The target is a stress-response A/B barrel domain-containing protein from the oyster mushroom, Pleurotus ostreatus. The site considered here combines a helical stretch, bearing hydrophobic side chains and lysines, with neighbouring loops and strands. The binder is a nanobody, numbered sequentially along its chain rather than by an antibody convention. All structures and outcomes described here are computed, not measured, and real binding may differ.

Target sequence: MTYIHFALSKFKPEVDAAAKDAIFQKAGELVKQLDVPGLIRVHAGPPADPTYAGGYEFALTAEFEDIRGFQAYLPHPAHIKLLKLTKGLTIPSSLISYQIDTSKKVAAKL

Starting nanobody sequence: EVQLVESGGGLVQAGGSLRLSCAASGSTLNTFEMGWYRQAPGKQRVVVASITRDGDTDYSNSVKGRFTISRDNAKNTVYLQMNSLKPEDTAVYYCWLEDLLGREYWGQGTQVTVSS

Computed backbone of the complex, before any changes:
């Protein structure tokens, strides 16, 4: 059973491609610094195919053994640095923060 | 969930000083950043100053050297010391907070009026 976090955002129109590429490279370095107990995997970067990305340009996903890993992730220094990395460069109203708790079963239809 | 209460606004002559305070209450353990925005009549709301949970500050160019943001972590309060005030600083000043999940919270605003 796992707890899966997604964060997606759009860059402001004034952010150019070189700035975006630098952000993606640094985000890749920062996610490697997440030494959170129970972290199974983490990835951050641009969409592989922007066709269905809805204009979203940056995503992070992190999978934890349970919610306690997610709770430890939030204040972790590498997460704080990720927030600083994109500060002022993303559209705040575009942010999607979404969690799936796979320990909760979906009721079957009769 | 988070409530922000501003204080310290008012009327002051050019060259004077004011100190704004913003107290955060509720679920403040997940605070990433707090700060101040301002909105002059007929203008867009713009950032003035901000401070992150680990103490990094940021200032707009128009206020650098005149304004100082600080925080008291024990009281969950952020302050804006405004010195050498100019008529162009006249605005409604809003306290702002962003949490670690990217949610934003806004205060009610406090009027600052700088007379020439």
């Amino acid at each position: 059973m796992t707890y899966i976090h997604f964060a997606l955002s759009k860059f402001k129109p004034e952010v150019d491609a070189a700035a975006k590429d630098a952000i993606f490279q640094k985000a890749g370095e920062l996610v490697k610094q997440l030494d959170v107990p129970g972290l199974i995997r983490v990835h951050a970067g641009p969409p592989a195919d922007p066709t269905y990305a809805g204009g979203y340009e940056f995503a992070l996903t992190a999978e934890f053994e349970d919610i306690r890993g997610f709770q430890a992730y939030l204040p972790h220094p590498a997460h704080i640095k990720l927030l600083k990395l994109t500060k002022g460069l993303t559209i705040p109203s575009s942010l999607i923060s979404y969690q799936i708790d796979t320990s909760k079963k979906v009721a079957a239809k009769l | 969930e988070v409530q922000l209460v501003e204080s310290g606004g008012g009327l002051v002559q050019a060259g004077g000083s004011l100190r704004l305070s913003c107290a955060a209450s509720g679920s403040t353990l997940n605070t990433f950043e707090m700060g101040w925005y301002r909105q002059a009549p007929g203008k867009q709301r713009v950032v003035v100053a901000s401070i992150t949970r680990d103490g990094d500050t940021d200032y707009s160019n128009s206020v650098k050297g005149r304004f100082t943001i600080s925080r008291d972590n024990a009281k969950n309060t952020v302050y804006l010391q405004m010195n050498s005030l100019k008529p162009e600083d006249t605005a409604v000043y809003y306290c702002w907070l962003e949490d670690l999940l990217g949610r934003e919270y806004w205060g009610q605003g406090t009027q600052v009026t700088v007379s020439s």

Each variant is built on, and compared with, the working design, meaning the best one found up to that point. Substitutions are always in the nanobody.

The first variant changes phenylalanine 32 to leucine, aspartate 56 to alanine, aspartate 58 to threonine and glutamate 104 to valine. Originally, Phe32 in CDR1 rests against the target's Leu83 and Lys84, the two CDR2 aspartates form salt bridges with its Lys84 and Lys87 respectively, and Glu104 in CDR3 touches its Pro92. The modelled interface deteriorates. Leu32 retains only Leu83, and the other new residues make no lasting contact. The binder's Asp54 also loses its bridge to Lys84, although its Glu98 gains one to Lys87. Lost charge pairing may contribute, but no single substitution can be blamed.

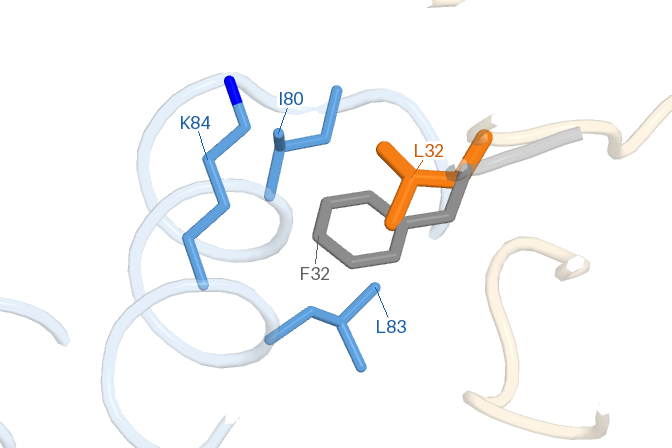
Phenylalanine 32 to leucine beside Ile80, Leu83 and Lys84, with the old side chain in gray, the new one in orange and target residues in blue. Each close-up shows one of several predicted models, with close polar atoms joined by dashes; the discussion ignores those that don't recur across predictions.

Arginine 53 in CDR2, which lies against the target's Ile80, is next changed to leucine. The modelled interface is essentially unchanged, and the substitution is not kept. Leu53 only grazes Ile80, suggesting that the arginine's positive charge adds little here.

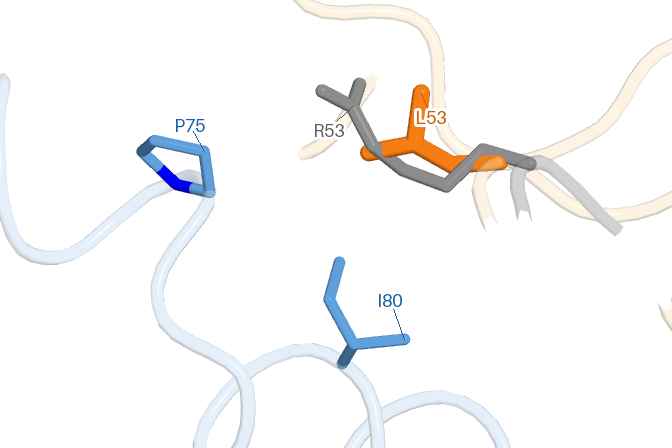
Arginine 53 to leucine, with the target's Pro75 and Ile80.

Another variant changes leucine 101 to serine, at a CDR3 position in contact with the target's Phe70 and Leu74. Here the modelled interface deteriorates. Ser101 makes a backbone hydrogen bond to the target's Ser97 but gives up both hydrophobic contacts. The bond probably cannot compensate for leaving that nonpolar surface uncovered.

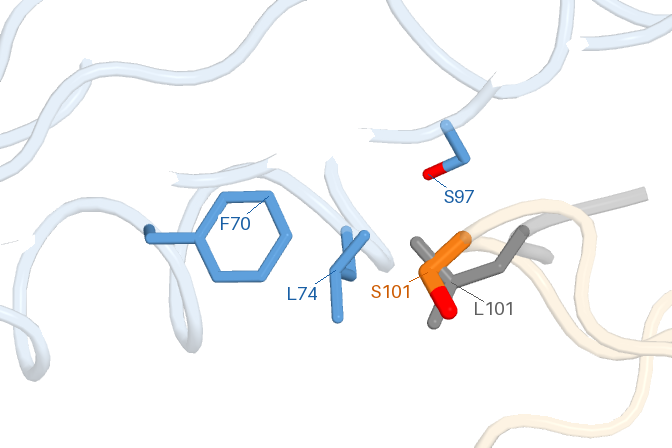
Leucine 101 to serine, with the target's Phe70, Leu74 and Ser97.

Changing aspartate 56 to asparagine alters one of the salt-bridge partners of the target's Lys84. The result is a poorer modelled interface. Asn56 has no persistent contact, and the target's Lys87 exchanges the binder's Asp58 for Glu98 as a partner. Since asparagine is nearly the same size as aspartate, the missing charge is the likely cause.

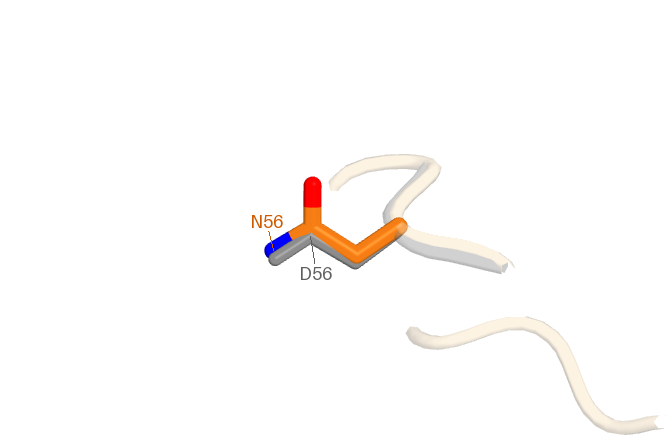
Aspartate 56 to asparagine, with the old binder laid onto the new pose and no target residue near enough to be drawn.

The same position, still bridged to the target's Lys84 in the working design, is then changed from aspartate 56 to valine. Again the modelled interface deteriorates. Val56 does not engage the target, Lys87 switches partners as before, and the binder's Arg53 loses contact with Ile80. Neither a neutral amide nor a hydrophobic group appears able to replace the carboxylate.

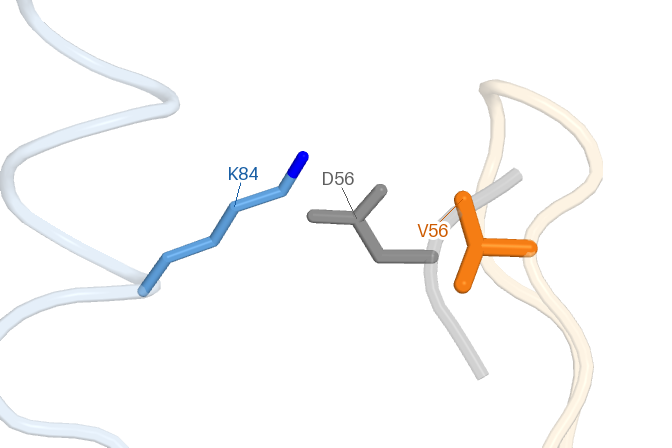
Aspartate 56 to valine, with the target's Lys84.

In CDR3, glycine 102 to glutamine places a side chain where the binder only brushes the target's Leu95. The modelled interface improves, and this variant becomes the working design. Gln102 lies against both Leu83 and Leu95, plausibly filling space between helix and loop that glycine leaves empty.

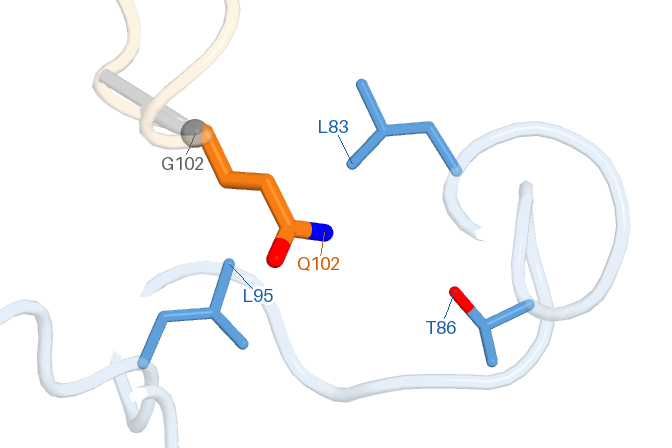
Glycine 102 to glutamine, with the target's Leu83, Thr86 and Leu95.

The following variant changes arginine 53 to valine, at the position facing the target's Ile80. This improves the modelled interface, and Val53 is carried forward. It keeps the Ile80 contact, while the binder's Asp56 loses some nonionic contact with Lys84. A compact, beta-branched side chain may fit against the isoleucine better than arginine or leucine, although leucine was tried before Gln102 was present.

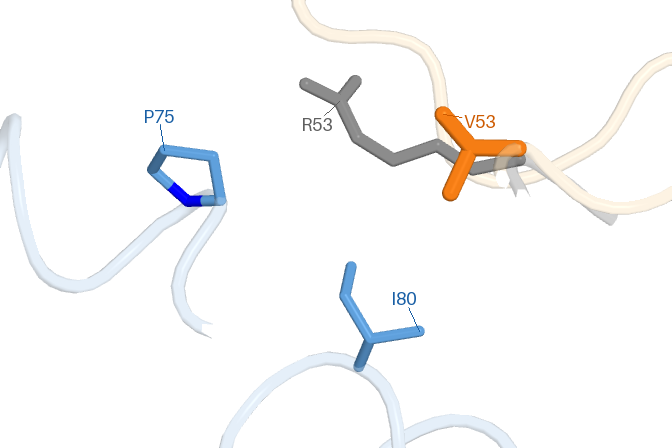
Arginine 53 to valine, with the target's Pro75 and Ile80.

Glutamate 33 in CDR1 both lies along the target's Lys87 and forms a salt bridge with it. When glutamate 33 is changed to tyrosine, the modelled interface deteriorates sharply. Tyr33 still touches the lysine but cannot pair with its charge, and the bridge from the binder's Asp58 gives way to one from Glu98. The bulky ring may disturb the acidic group of residues around Lys87, in addition to removing one of them.

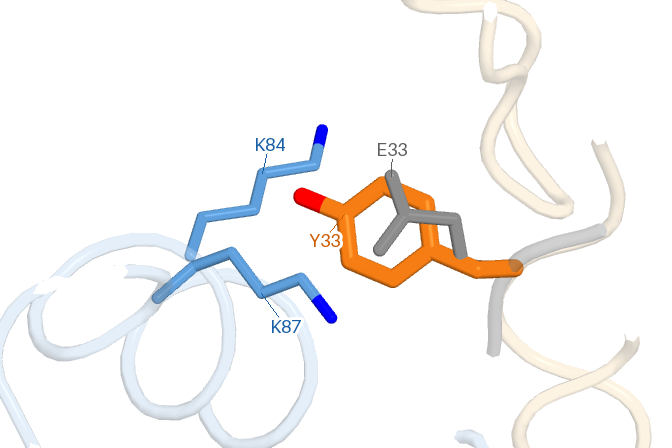
Glutamate 33 to tyrosine, with the target's Lys84 and Lys87.

Aspartate 58 to glutamate lengthens another salt-bridge partner of the target's Lys87. The modelled interface neither improves nor deteriorates appreciably, so Asp58 stays. Glu58 forms the same bridge, presumably because a flexible lysine can accommodate either length of acid.

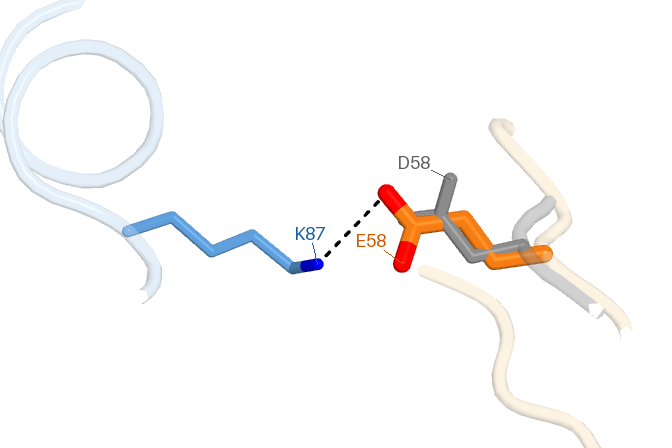
Aspartate 58 to glutamate, with the target's Lys87.

Phenylalanine 32 to tyrosine adds a hydroxyl to a ring that now contacts the target's Ile80, Leu83 and Lys84. A large deterioration of the modelled interface follows. Tyr32 keeps only Leu83, and the binder also loses Thr52's contact with Lys84 and Asp58's bridge to Lys87. The ring probably occupies a close-fitting, nonpolar space in which even a hydroxyl displaces its neighbours.

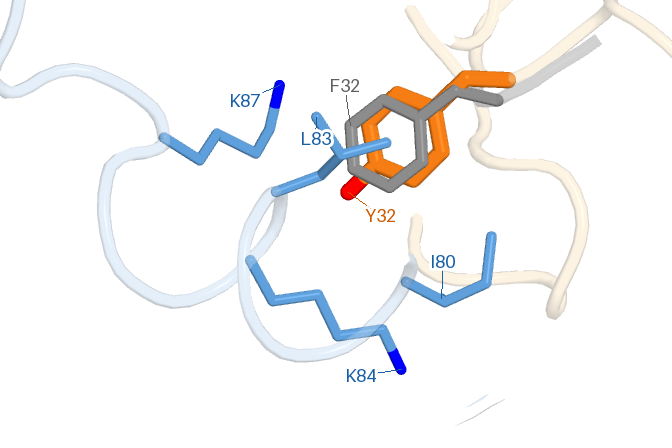
Phenylalanine 32 to tyrosine, with the target's Ile80, Leu83, Lys84 and Lys87.

One variant combines leucine 29 to serine, threonine 52 to tyrosine, threonine 57 to isoleucine and leucine 100 to phenylalanine. Beforehand, Leu29 in CDR1 and Thr57 in CDR2 have no regular contact with the target, Thr52 in CDR2 touches its Lys84, and Leu100 in CDR3 touches its Leu74 and Pro75. The modelled interface improves, and all four substitutions enter the working design. Tyr52 maintains the Lys84 contact and Phe100 extends its reach to Ile80, while Ser29 and Ile57 make no lasting contact. At the target's Lys87, Glu98 replaces Asp58, and Glu33 keeps its salt bridge but loses its close packing. Wider coverage by the aromatic rings is a plausible explanation, though the individual contributions cannot be separated.

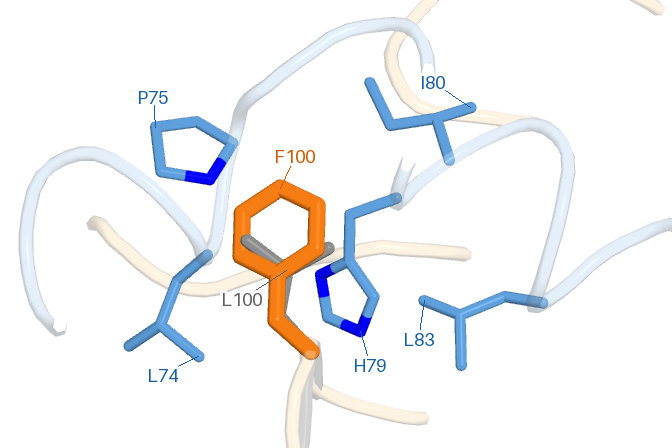
Leucine 100 to phenylalanine, with the target's Leu74, Pro75, His79, Ile80 and Leu83.

Glutamine 102, which sits against the target's Leu83 and Leu95, is then changed to methionine. The modelled interface deteriorates, and Gln102 is retained. Met102 touches the same leucines, so the contacts do not explain the difference. Greater hydrophobicity alone is apparently not enough at this position.

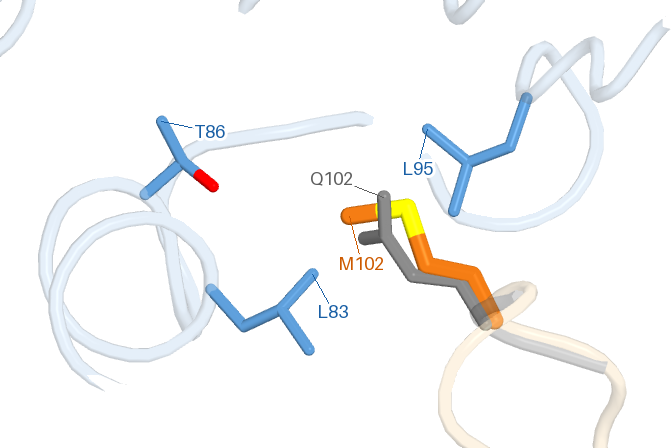
Glutamine 102 to methionine, with the target's Leu83, Thr86 and Leu95.

Phenylalanine 100 to serine replaces the ring spanning the target's Leu74, Pro75 and Ile80. This variant's modelled interface is worse than that of the working design. Ser100 touches Leu74 and hydrogen bonds to its backbone, and the binder's Asn30 also reaches Leu74, but the contacts from position 100 to Pro75 and Ile80 are gone. As at position 101, a hydrogen bond seems a poor exchange for hydrophobic coverage.

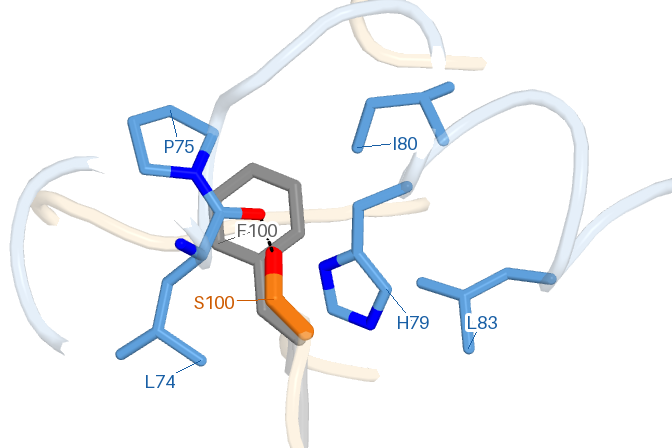
Phenylalanine 100 to serine, with the target's Leu74, Pro75, His79, Ile80 and Leu83.

Glutamate 33 to isoleucine alters a residue that still forms a salt bridge with the target's Lys87. The modelled interface remains about the same, and Glu33 is kept. Ile33 lies against the lysine, while the binder's Phe32 loses Ile80. The charge may be dispensable now that Glu98 also pairs with Lys87, or isoleucine may simply fit where tyrosine does not. The two were tried on different backgrounds, so both readings remain open.

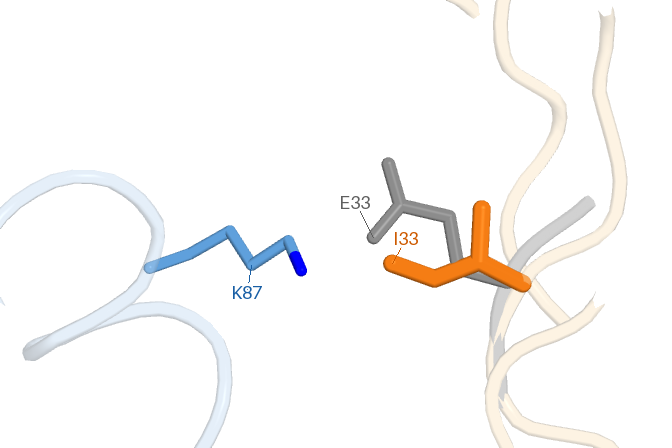
Glutamate 33 to isoleucine, with the target's Lys87.

In CDR2, aspartate 54 to tyrosine changes the other salt-bridge partner of the target's Lys84. With this substitution the modelled interface deteriorates. Tyr54 touches Ile80 and Lys84, but the binder's Phe32 and Tyr52 both lose Lys84, with Tyr52 shifting to Lys87, and Phe100 gains Leu83. The new contacts probably fail to offset the lost ion pair and the rearrangement around Lys84.

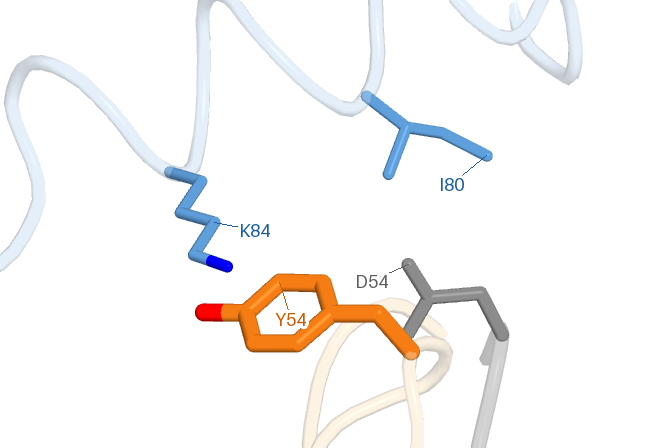
Aspartate 54 to tyrosine, with the target's Ile80 and Lys84.

Phenylalanine 100, over the target's Leu74, Pro75 and Ile80, is also varied by changing it to glutamine. The modelled interface deteriorates. Gln100 reaches the same residues, so the contacts alone do not account for the outcome. A flexible, polar amide is likely a poorer match for this nonpolar patch than a flat aromatic ring.

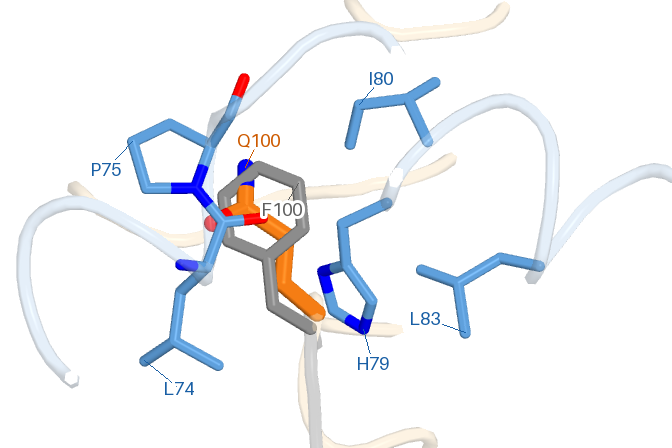
Phenylalanine 100 to glutamine, with the target's Leu74, Pro75, His79, Ile80 and Leu83.

Glutamine 102 to tryptophan enlarges the side chain that meets the target's Leu83 and Leu95. The modelled interface improves, and the substitution is adopted. Trp102 keeps both leucines and also reaches Ala7 and Ile96 on the target's strands. The broad, rigid indole seems to fill a recess that glutamine and methionine occupy only in part.

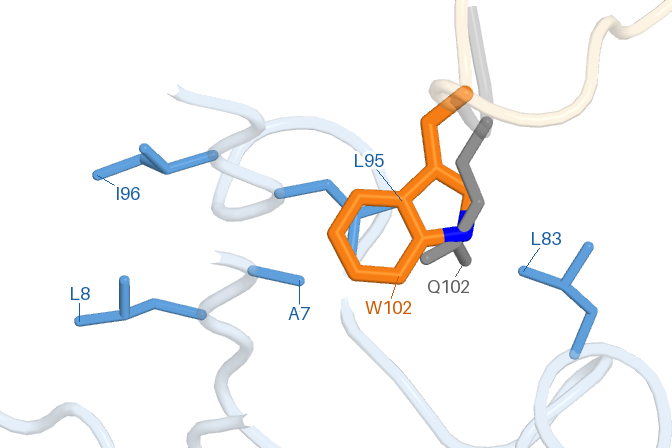
Glutamine 102 to tryptophan, with the target's Ala7, Leu8, Leu83, Leu95 and Ile96.

This variant is the best design overall. It differs from the start by Ser29, Tyr52, Val53, Ile57, Phe100 and Trp102, and its modelled interface is greatly improved and is predicted with confidence.

Final nanobody sequence: EVQLVESGGGLVQAGGSLRLSCAASGSTSNTFEMGWYRQAPGKQRVVVASIYVDGDIDYSNSVKGRFTISRDNAKNTVYLQMNSLKPEDTAVYYCWLEDFLWREYWGQGTQVTVSS

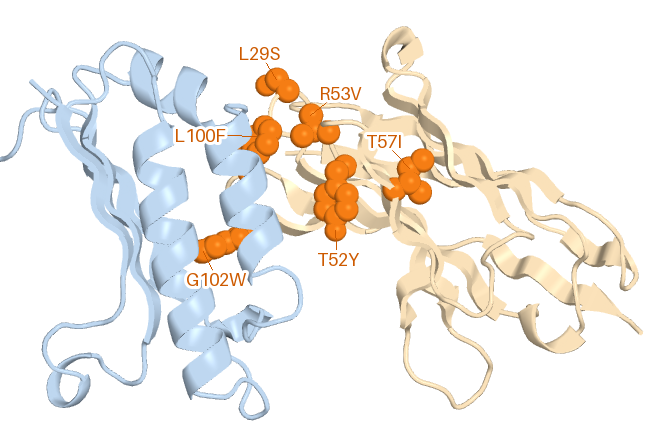
The whole final complex, with the target in pale blue, the binder in pale orange and the side chains that differ from the start as orange spheres.

The predictions favor a binder that covers the target's hydrophobic surface while pairing acids with its lysines. In CDR3, they favor phenylalanine at 100 over the target's Leu74, Pro75 and Ile80, leucine at 101 against Phe70 and Leu74, and tryptophan at 102 reaching Ala7, Leu83, Leu95 and Ile96. Along the helix, the preferred residues are phenylalanine at 32, against Ile80, Leu83 and Lys84, and a compact valine at 53, against Ile80. Tyr52 also meets Lys84, but its separate value is untested.

Of the two target lysines, Lys84 appears the more demanding, favoring aspartates at both 54 and 56. Lys87 pairs with the binder's Glu33 and Glu98 in the final design and seems more tolerant, accepting a change of acidic partner or, with Glu98 engaged, isoleucine at 33. The predictions argue against tyrosine at 32 or 33, uncharged residues at 54 or 56, polar replacements at 100 or 101 even when they add a hydrogen bond, and methionine at 102, where size and shape seem to matter more than hydrophobicity alone.